# Antibody side chains against ribosomal protein L14e

The surface in question spans a stretch of helix, neighbouring strands and several loops on 50S ribosomal protein L14e from Methanobacteriaceae. It is rich in aspartate and glutamate, interspersed with aliphatic side chains and the occasional lysine. All structures and binding effects here were predicted by computer, and none was measured in a lab.

Target sequence: MPAIEKGRVCVKIAGRETGKKCVIVDVIDENFVEIVGNEVKNKRCNIKHLEPVDKTVEVSDDIEAVKEALANL

Starting antibody Fv: VH: EVQLVESGGGLVQPGGSLRLSCAASGFTISSFRMHWVRQAPGKGLEWVASILVYSGRTSYADSVKGRFTISADTSKNTAYLQMNSLRAEDTAVYYCARLNTGPPVSPTRPSRSYWGQGTLVTVSS VL: DIQMTQSPSSLSASVGDRVTITCRASQSISSDRLAWYQQKPGKAPKLLIYSASSLASGVPSRFSGSRSGTDFTLTISSLQPEDFATYYCQQSQDGSPITFGQGTKVELK

A model of the two together, with the target as the first chain:
């Protein structure tokens, strides 16, 4: 199982955004992460609502660059 | 053209407070992590605080935790540093910056850093 | 926290000299998280090298960066008059506070 870490590509598996891709941009604690995605509005996400994918992207200070990288996967 | 303009520096007594502003133009801060970096006279660079404006997540150097608060107002495209309980060792030029903290993730978004001109904070009796 | 120990703290050199500045990380960091800055008196720092070895936009090719283990090196192959300045390394490893080296002042001999 891929690690929950900054840069991890995930798919949301709960809520209205189920099926949408995102990237972890910060690990808050053992239960929550911050995410960014092109079709994802919620920024804070419970790890249990994410399925990590065996892919990573680089996370920089530029969130739009992260969104571009995700879109190109 | 990206510009960062700091303001709010000045002379303050120990124990006092000061609020620095960093007005950004040429980009929208809501998409970036913003930083404050300081430099005491004749000394090197010291990172102070960061905010990922997208999420509001903050981080601080140990030397300022509990005393300084970084924030952002996206409607004004401005970052702030609230400095409380100031000490003589806080005397420095304070820079607002977008730092390069990783490789470019896209060919159309090259790695760059942008710094303001700095604002001087002097903590002295 | 990750300390960046920079050496030398200062050096004197002539135009045309090869200059080497070293920055040692107190623990392993990714090359992608290491940058070099140039700062002239009264000015904000300017990015020279990102990702340990990549030149920033507009930076002359006489500047280069390299890595050996936890040692990162900035080299100026042929020093020019505009290169007299103070140089800093910066690390931004995930999970740690950002830290800078203490600086290396390059002065005209």
């Amino acid at each position: 199982m891929p690690a929950i870490e900054k840069g991890r590509v995930c798919v949301k598996i709960a809520g209205r955004e189920t099926g949408k891709k995102c990237v972890i941009v910060d690990v808050i604690d053992e239960n929550f992460v911050e995410i960014v995605g092109n079709e994802v509005k919620n920024k804070r996400c419970n790890i249990k609502h994410l399925e990590p994918v065996d892919k990573t992207v680089e996370v920089s200070d530029d969130i739009e660059a992260v969104k571009e990288a995700l879109a190109n996967l | 053209e990206v510009q960062l303009v700091e303001s709010g520096g000045g002379l303050v007594q120990p124990g006092g407070s000061l609020r620095l502003s960093c007005a950004a133009s040429g980009f929208t801060i809501s998409s970036f992590r913003m930083h404050w970096v300081r430099q005491a006279p004749g000394k090197g660079l010291e990172w102070v605080a960061s905010i990922l404006v997208y999420s509001g997540r903050t981080s601080y150097a140990d030397s300022v935790k509990g005393r300084f608060t970084i924030s952002a107002d996206t409607s004004k495209n401005t970052a702030y540093l609230q400095m409380n309980s100031l000490r003589a060792e806080d005397t420095a030029v304070y820079y607002c910056a977008r730092l390069n903290t990783g490789p470019p993730v896209s060919p159309t978004r090259p790695s760059r850093s942008y710094w303001g001109q700095g604002t001087l904070v002097t903590v002295s009796s | 926290d990750i300390q960046m120990t920079q050496s030398p703290s200062s050096l004197s050199a002539s135009v045309g000299d090869r200059v080497t500045i070293t920055c040692r990380a107190s623990q392993s960091i990714s090359s992608d998280r290491l940058a070099w800055y140039q700062q002239k008196p009264g000015k904000a720092p300017k990015l020279l090298i990102y990702s340990a070895s990549s030149l920033a936009s507009g930076v002359p090719s006489r500047f280069s960066g390299s890595r050996s283990g936890t040692d990162f090196t900035l080299t100026i192959s042929s020093l020019q008059p505009e290169d007299f300045a103070t140089y800093y390394c910066q690390q931004s490893q995930d999970g740690s506070p950002i830290t800078f080296g203490q600086g290396t002042k390059v002065e005209l001999k």

Antibody residues are labelled heavy or light and numbered sequentially along each chain; unlabelled residues belong to the target. Each candidate was built from, and compared with, the best design so far, called the parent. The starting design had no reliably modelled binding position.

## Heavy Arg57→Trp, Leu99→His and Val105→Ile

Changing heavy Arg57→Trp in CDR-H2, with heavy Leu99→His and Val105→Ile in CDR-H3, gave a candidate that scored below the parent. Neither design docked convincingly, so contacts could not explain the drop. Losing a positive charge against an acidic target may have contributed.

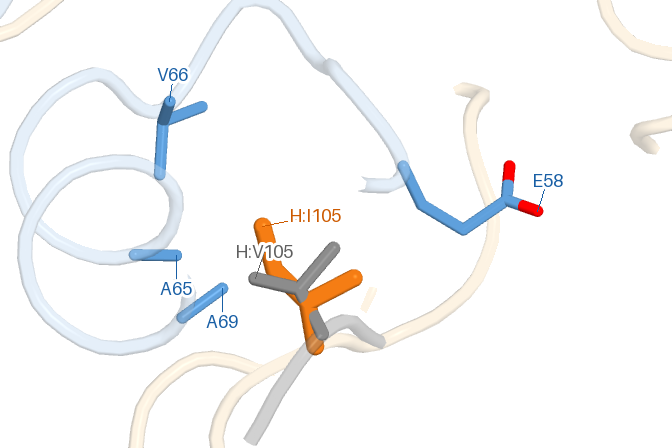
Heavy Val105→Ile with target Glu58, Ala65, Val66 and Ala69; close-ups show old side chains in gray, new ones in orange and target residues in blue. Each close-up shows one of several predicted models, with close polar atoms joined by dashes; the text counts only contacts that most of the models share.

## Heavy Arg109→Val

With heavy Arg109→Val alone, the antibody was predicted to bind more weakly. This CDR-H3 position traded a long, charged hydrogen-bond donor for a short, nonpolar branch. That could be a poor match for carboxylates, but there was still no dependable pose to check.

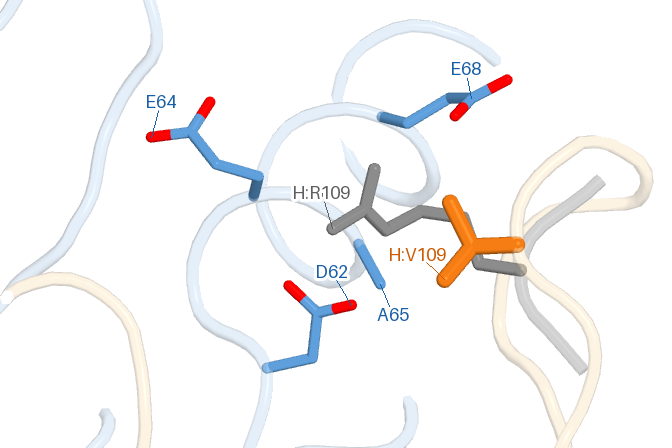
Heavy Arg109→Val with target Asp62, Glu64, Ala65 and Glu68.

## Heavy Leu52→Tyr, Tyr54→Phe and Arg57→Leu

The CDR-H2 combination of heavy Leu52→Tyr, Tyr54→Phe and Arg57→Leu scored below the parent. It added bulk at the first position, removed a hydroxyl at the second and removed a charge at the third. Docking remained uncertain, leaving the cause open, and the starting design stayed the parent.

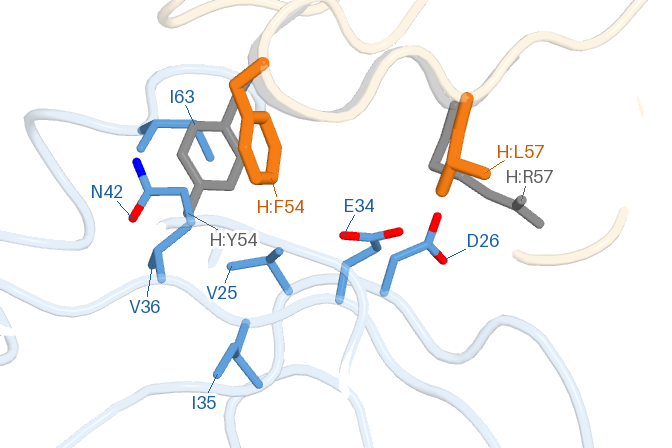
Heavy Tyr54→Phe and Arg57→Leu with target residues including Val25, Asp26, Glu34 and Ile63.

## Heavy Phe32→Tyr and Arg109→His, light Asp94→Glu

Together, heavy Phe32→Tyr, heavy Arg109→His and light Asp94→Glu were predicted to tighten binding, and the candidate became the parent.

A credible pose now emerged. Heavy Tyr32 in CDR-H1 rested against Asp62. Heavy His109 lay against Ala65 in the helix and hydrogen-bonded to Glu68, which a valine side chain could not have done. Light Glu94 in CDR-L3 formed a salt bridge with Lys6, perhaps helped by being one carbon longer than aspartate. Since the changes arrived together, none could take sole credit.

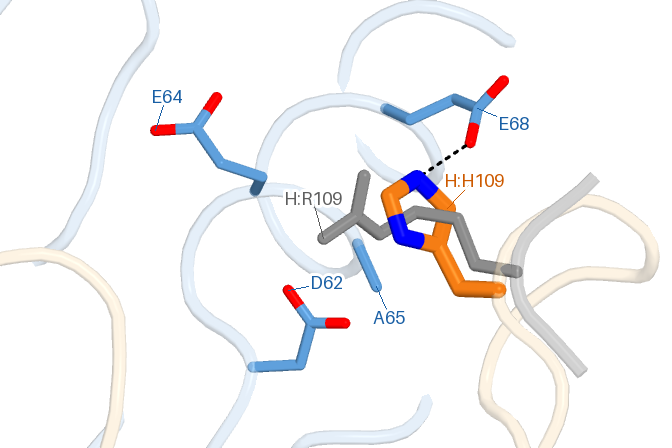
Heavy Arg109→His with target Asp62, Glu64, Ala65 and Glu68.

## Heavy Ser111→Leu

Heavy Ser111→Leu scored about level with the parent and was not kept. Neither side chain at this CDR-H3 position touched the target consistently, so the extra hydrophobic surface apparently had nothing there to cover.

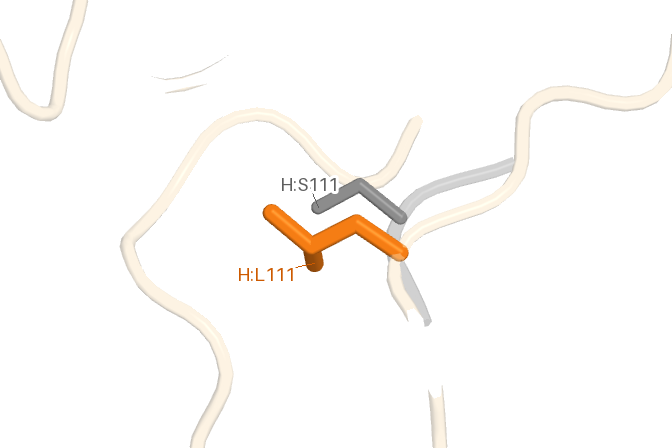
Heavy Ser111→Leu, with no target residue near enough to draw.

## Heavy Tyr32→Gly, Arg57→Lys and Thr108→Arg

A candidate carrying heavy Tyr32→Gly, Arg57→Lys and Thr108→Arg was predicted to bind more weakly, and its pose became unreliable.

In the parent, heavy Tyr32 covered Asp62, heavy Arg57 lay against Asp26 and formed salt bridges with it and Glu34, and heavy Thr108 hydrogen-bonded to Glu68. Glycine removed the ring, lysine kept the charge but lacked arginine's broad, forked tip, and the new arginine was much longer than threonine. Any of these could have mattered; extra positive charge was not enough to compensate.

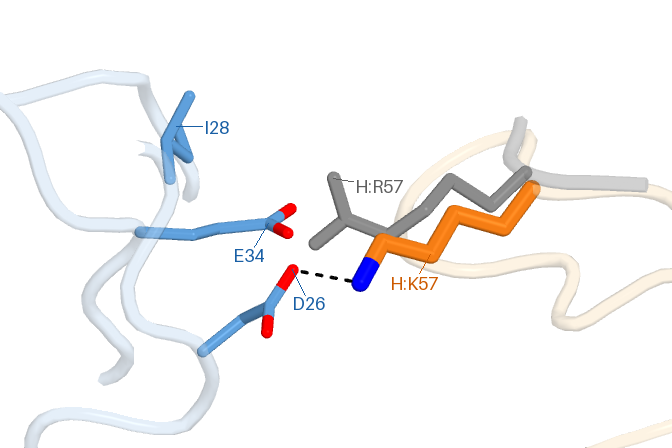
Heavy Arg57→Lys with target Asp26, Ile28 and Glu34.

## Heavy Tyr32→Lys and Ser55→Gly, light Glu94→Ser

Heavy Tyr32→Lys, heavy Ser55→Gly and light Glu94→Ser scored far below the parent, with no trustworthy pose.

Heavy Ser55 in CDR-H2 had only grazed Glu34, so it had little contact to lose. The other changes removed the ring against Asp62 and the charge paired with Lys6, making them likelier suspects, although glycine could also have loosened its loop.

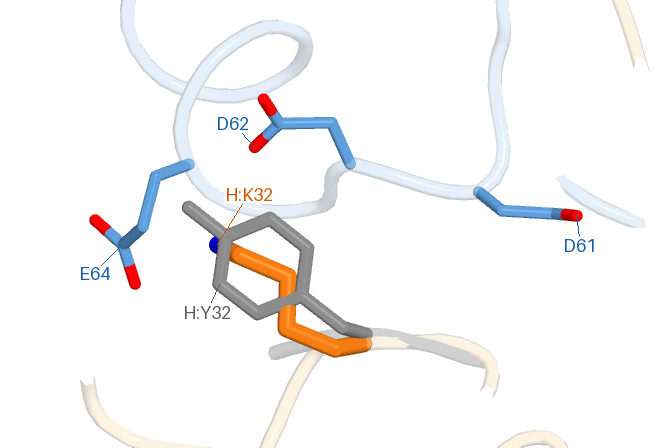
Heavy Tyr32→Lys, overlaid on the parent's pose, with target Asp61, Asp62 and Glu64.

## Heavy Pro104→Ile and Ser111→Leu, light Ser31→Asp

Tighter binding was predicted for heavy Pro104→Ile, heavy Ser111→Leu and light Ser31→Asp, and all were carried forward.

None of the old residues had a stable target contact. Afterwards heavy Ile104 just brushed Glu58, while heavy Leu111 and light Asp31 in CDR-L1 still made no lasting contact. The gains appeared elsewhere: heavy Leu52 settled against Asp61, and heavy Val105 against Val66. Replacing proline may have let CDR-H3 seat differently, but that change was not isolated, and the leucine had been neutral on its own.

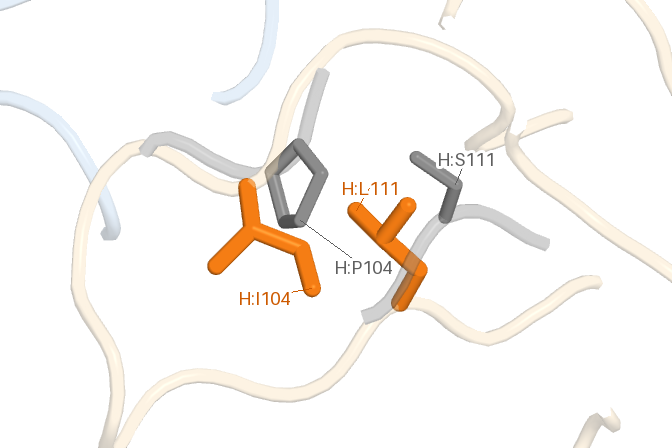
Heavy Pro104→Ile and Ser111→Leu, with no target residue within drawing range.

## Heavy Ser55→Lys

On its own, heavy Ser55→Lys was predicted to bind far more weakly. The serine's faint contact with Glu34 gave way to a complex that could not be placed with confidence. Lysine might seem a natural partner for that glutamate, but Lys43 and heavy Arg57 were also nearby, so another positive charge may have been hard to accommodate.

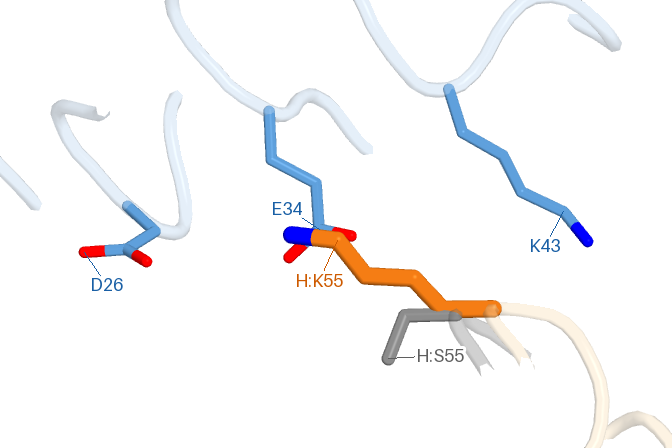
Heavy Ser55→Lys, overlaid on the parent's pose, with target Asp26, Glu34 and Lys43.

## Heavy Ser55→Glu and Pro103→Asp, light Glu94→Asp

The candidate with heavy Ser55→Glu, heavy Pro103→Asp and light Glu94→Asp fell far below the parent in score and lost its defined pose.

Each change had a plausible cost. Heavy Glu55 introduced an acid near Glu34. Heavy Asp103 put another where the CDR-H3 proline had leaned on Glu58. Light Asp94 shortened the side chain that had reached Lys6. Their separate effects could not be untangled.

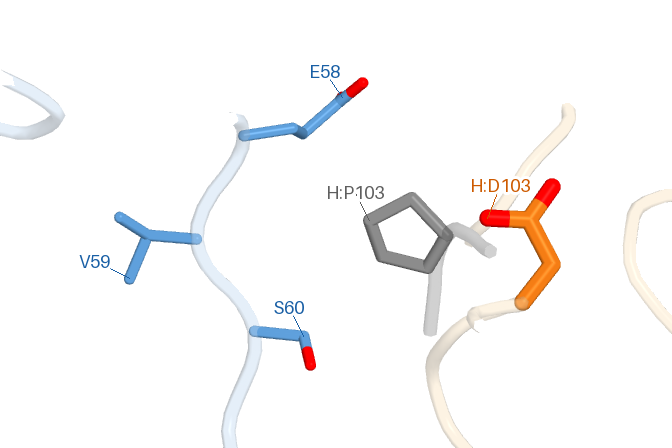
Heavy Pro103→Asp, overlaid on the parent's pose, with target Glu58, Val59 and Ser60.

## Heavy Asn100→Asp

Heavy Asn100→Asp scored above the parent and replaced it. The CDR-H3 asparagine had made only marginal contact with Asp62, and the aspartate placed a negative charge close to that same acid. Repulsion would normally be expected, so the contacts did not explain this gain.

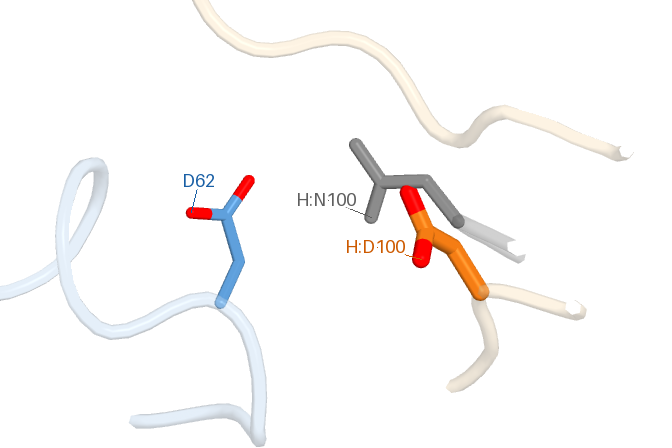
Heavy Asn100→Asp with target Asp62.

## Heavy Arg33→Ile, Tyr54→Thr and Thr108→Ala

Predicted binding was far weaker with heavy Arg33→Ile, Tyr54→Thr and Thr108→Ala, and no convincing pose survived.

Heavy Arg33 in CDR-H1 had packed against Asp61 and formed a salt bridge with it. Heavy Tyr54 had nestled among Glu34, Val36, Lys43 and Ile63, hydrogen-bonding to the backbone of Ile35 and, through its own backbone, to Lys43. Heavy Thr108 had bonded to Glu68. The replacements stripped away a charge, a large ring and a hydroxyl, probably weakening several anchors at once.

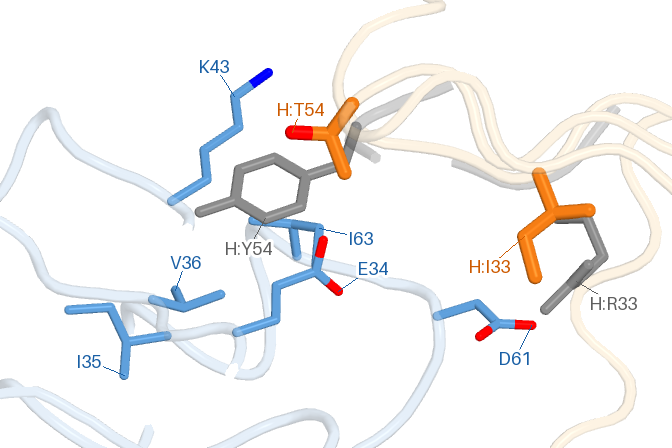
Heavy Tyr54→Thr and Arg33→Ile, overlaid on the parent's pose, with target Glu34, Ile35, Val36, Lys43, Asp61 and Ile63.

## Heavy Ser55→Phe, light Ile98→Leu

Pairing heavy Ser55→Phe with light Ile98→Leu gave a candidate predicted to bind far more tightly, and it became the parent.

Where serine had scarcely reached Glu34, heavy Phe55 spread across Val25, Glu34, Val36 and Lys43. A neutral ring can cover both valines and the carbon stems of charged side chains, which glycine, lysine and glutamate were less suited to do. Heavy Tyr54 gave up its Val36 contact and its hydrogen bond to Ile35, apparently an affordable trade.

Light position 98 in CDR-L3 had no persistent target contact before or after. The phenylalanine was therefore the likelier cause, though it was not tested alone.

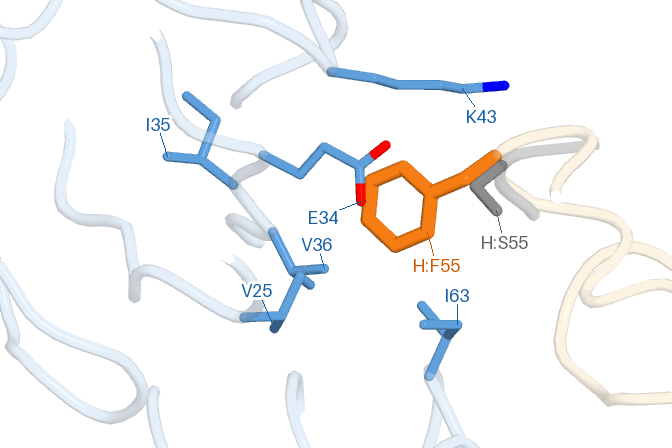
Heavy Ser55→Phe with target Val25, Glu34, Ile35, Val36, Lys43 and Ile63.

## Heavy Ser106→Gly

Heavy Ser106→Gly scored below the parent. The CDR-H3 serine had sat against Ala65 and hydrogen-bonded to Glu68, and glycine kept neither contact. Heavy Val105 also lost touch with Ser60, while light Arg33 came close to the like-charged Lys6. The small hydroxyl side chain probably helped hold the loop against the helix.

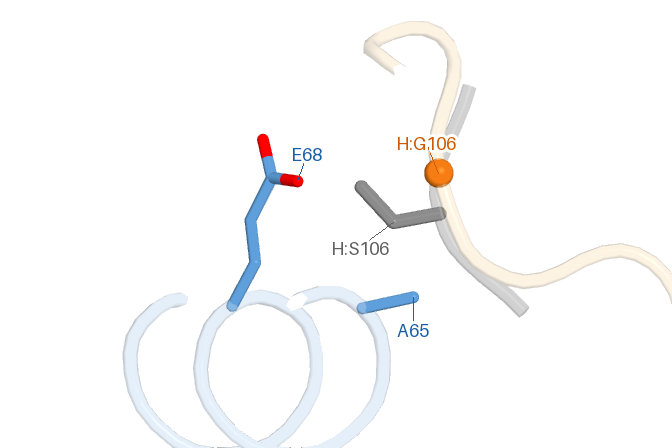
Heavy Ser106→Gly with target Ala65 and Glu68.

## Heavy Val105→Leu

Heavy Val105→Leu left predicted binding essentially unchanged, so the valine stayed. Both side chains packed against Glu58, Val59, Ser60, Ala65 and Val66. With leucine, heavy Ser106 lost its contact with Ala65 and light Arg33 approached Lys6. The site seemed to tolerate the extra bulk without rewarding it.

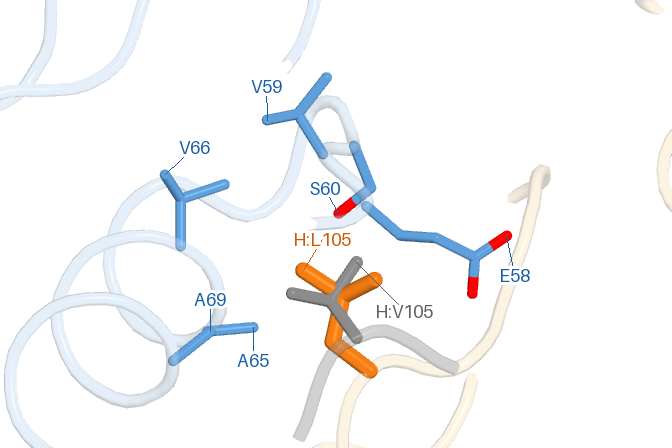
Heavy Val105→Leu with target Glu58, Val59, Ser60, Ala65, Val66 and Ala69.

## The overall best design and the target's preferences

The best design was the candidate that introduced heavy Phe55 and light Leu98. It also carried heavy Tyr32, Asp100, Ile104, His109 and Leu111, plus light Asp31 and Glu94. It scored far above the start and had a confidently modelled interface.

Final sequence: VH: EVQLVESGGGLVQPGGSLRLSCAASGFTISSYRMHWVRQAPGKGLEWVASILVYFGRTSYADSVKGRFTISADTSKNTAYLQMNSLRAEDTAVYYCARLDTGPIVSPTHPLRSYWGQGTLVTVSS VL: DIQMTQSPSSLSASVGDRVTITCRASQSISDDRLAWYQQKPGKAPKLLIYSASSLASGVPSRFSGSRSGTDFTLTISSLQPEDFATYYCQQSQEGSPLTFGQGTKVELK

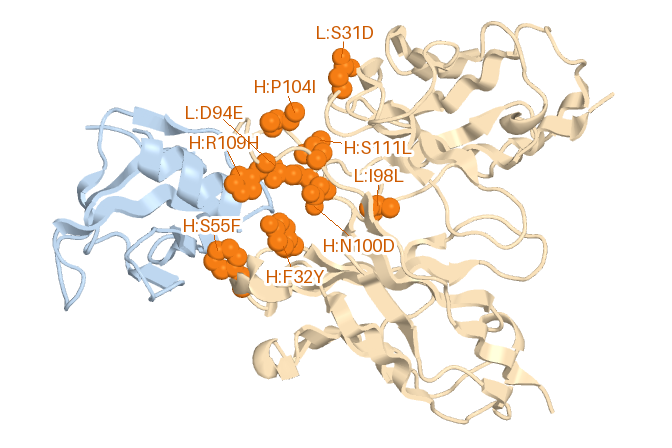
The final complex, with the target in pale blue, the antibody in pale orange and side chains that differ from the start as orange spheres.

The predictions favored aromatic coverage of the strand surface and its neighbours, with heavy Phe55 over Val25 and Val36, and heavy Tyr54 against Lys43 and Ile63. Heavy Tyr32 and Leu52 covered Asp62 and Asp61, while heavy Pro103 and an aliphatic side chain at heavy 105 met the loop and helix around Glu58 and Val66.

Along the helix, the favored design used neutral hydrogen-bond donors. Heavy Ser106, Thr108 and His109 converged on Glu68, and heavy Ser31 bonded to Glu64 and the backbone of Ile63. Its salt bridges were specific pairings: heavy Arg33 with Asp61, heavy Arg57 with Asp26 and Glu34, and light Glu94 with Lys6.

The clearest changes to avoid were lysine at heavy 55, glycine at heavy 106 and, in the starting background, valine at heavy 109. Combinations that removed contacting rings or salt bridges also scored poorly. Charge alone was an unreliable guide: a lysine beside Glu34 sharply weakened predicted binding, while heavy Asp100 beside Asp62 improved it.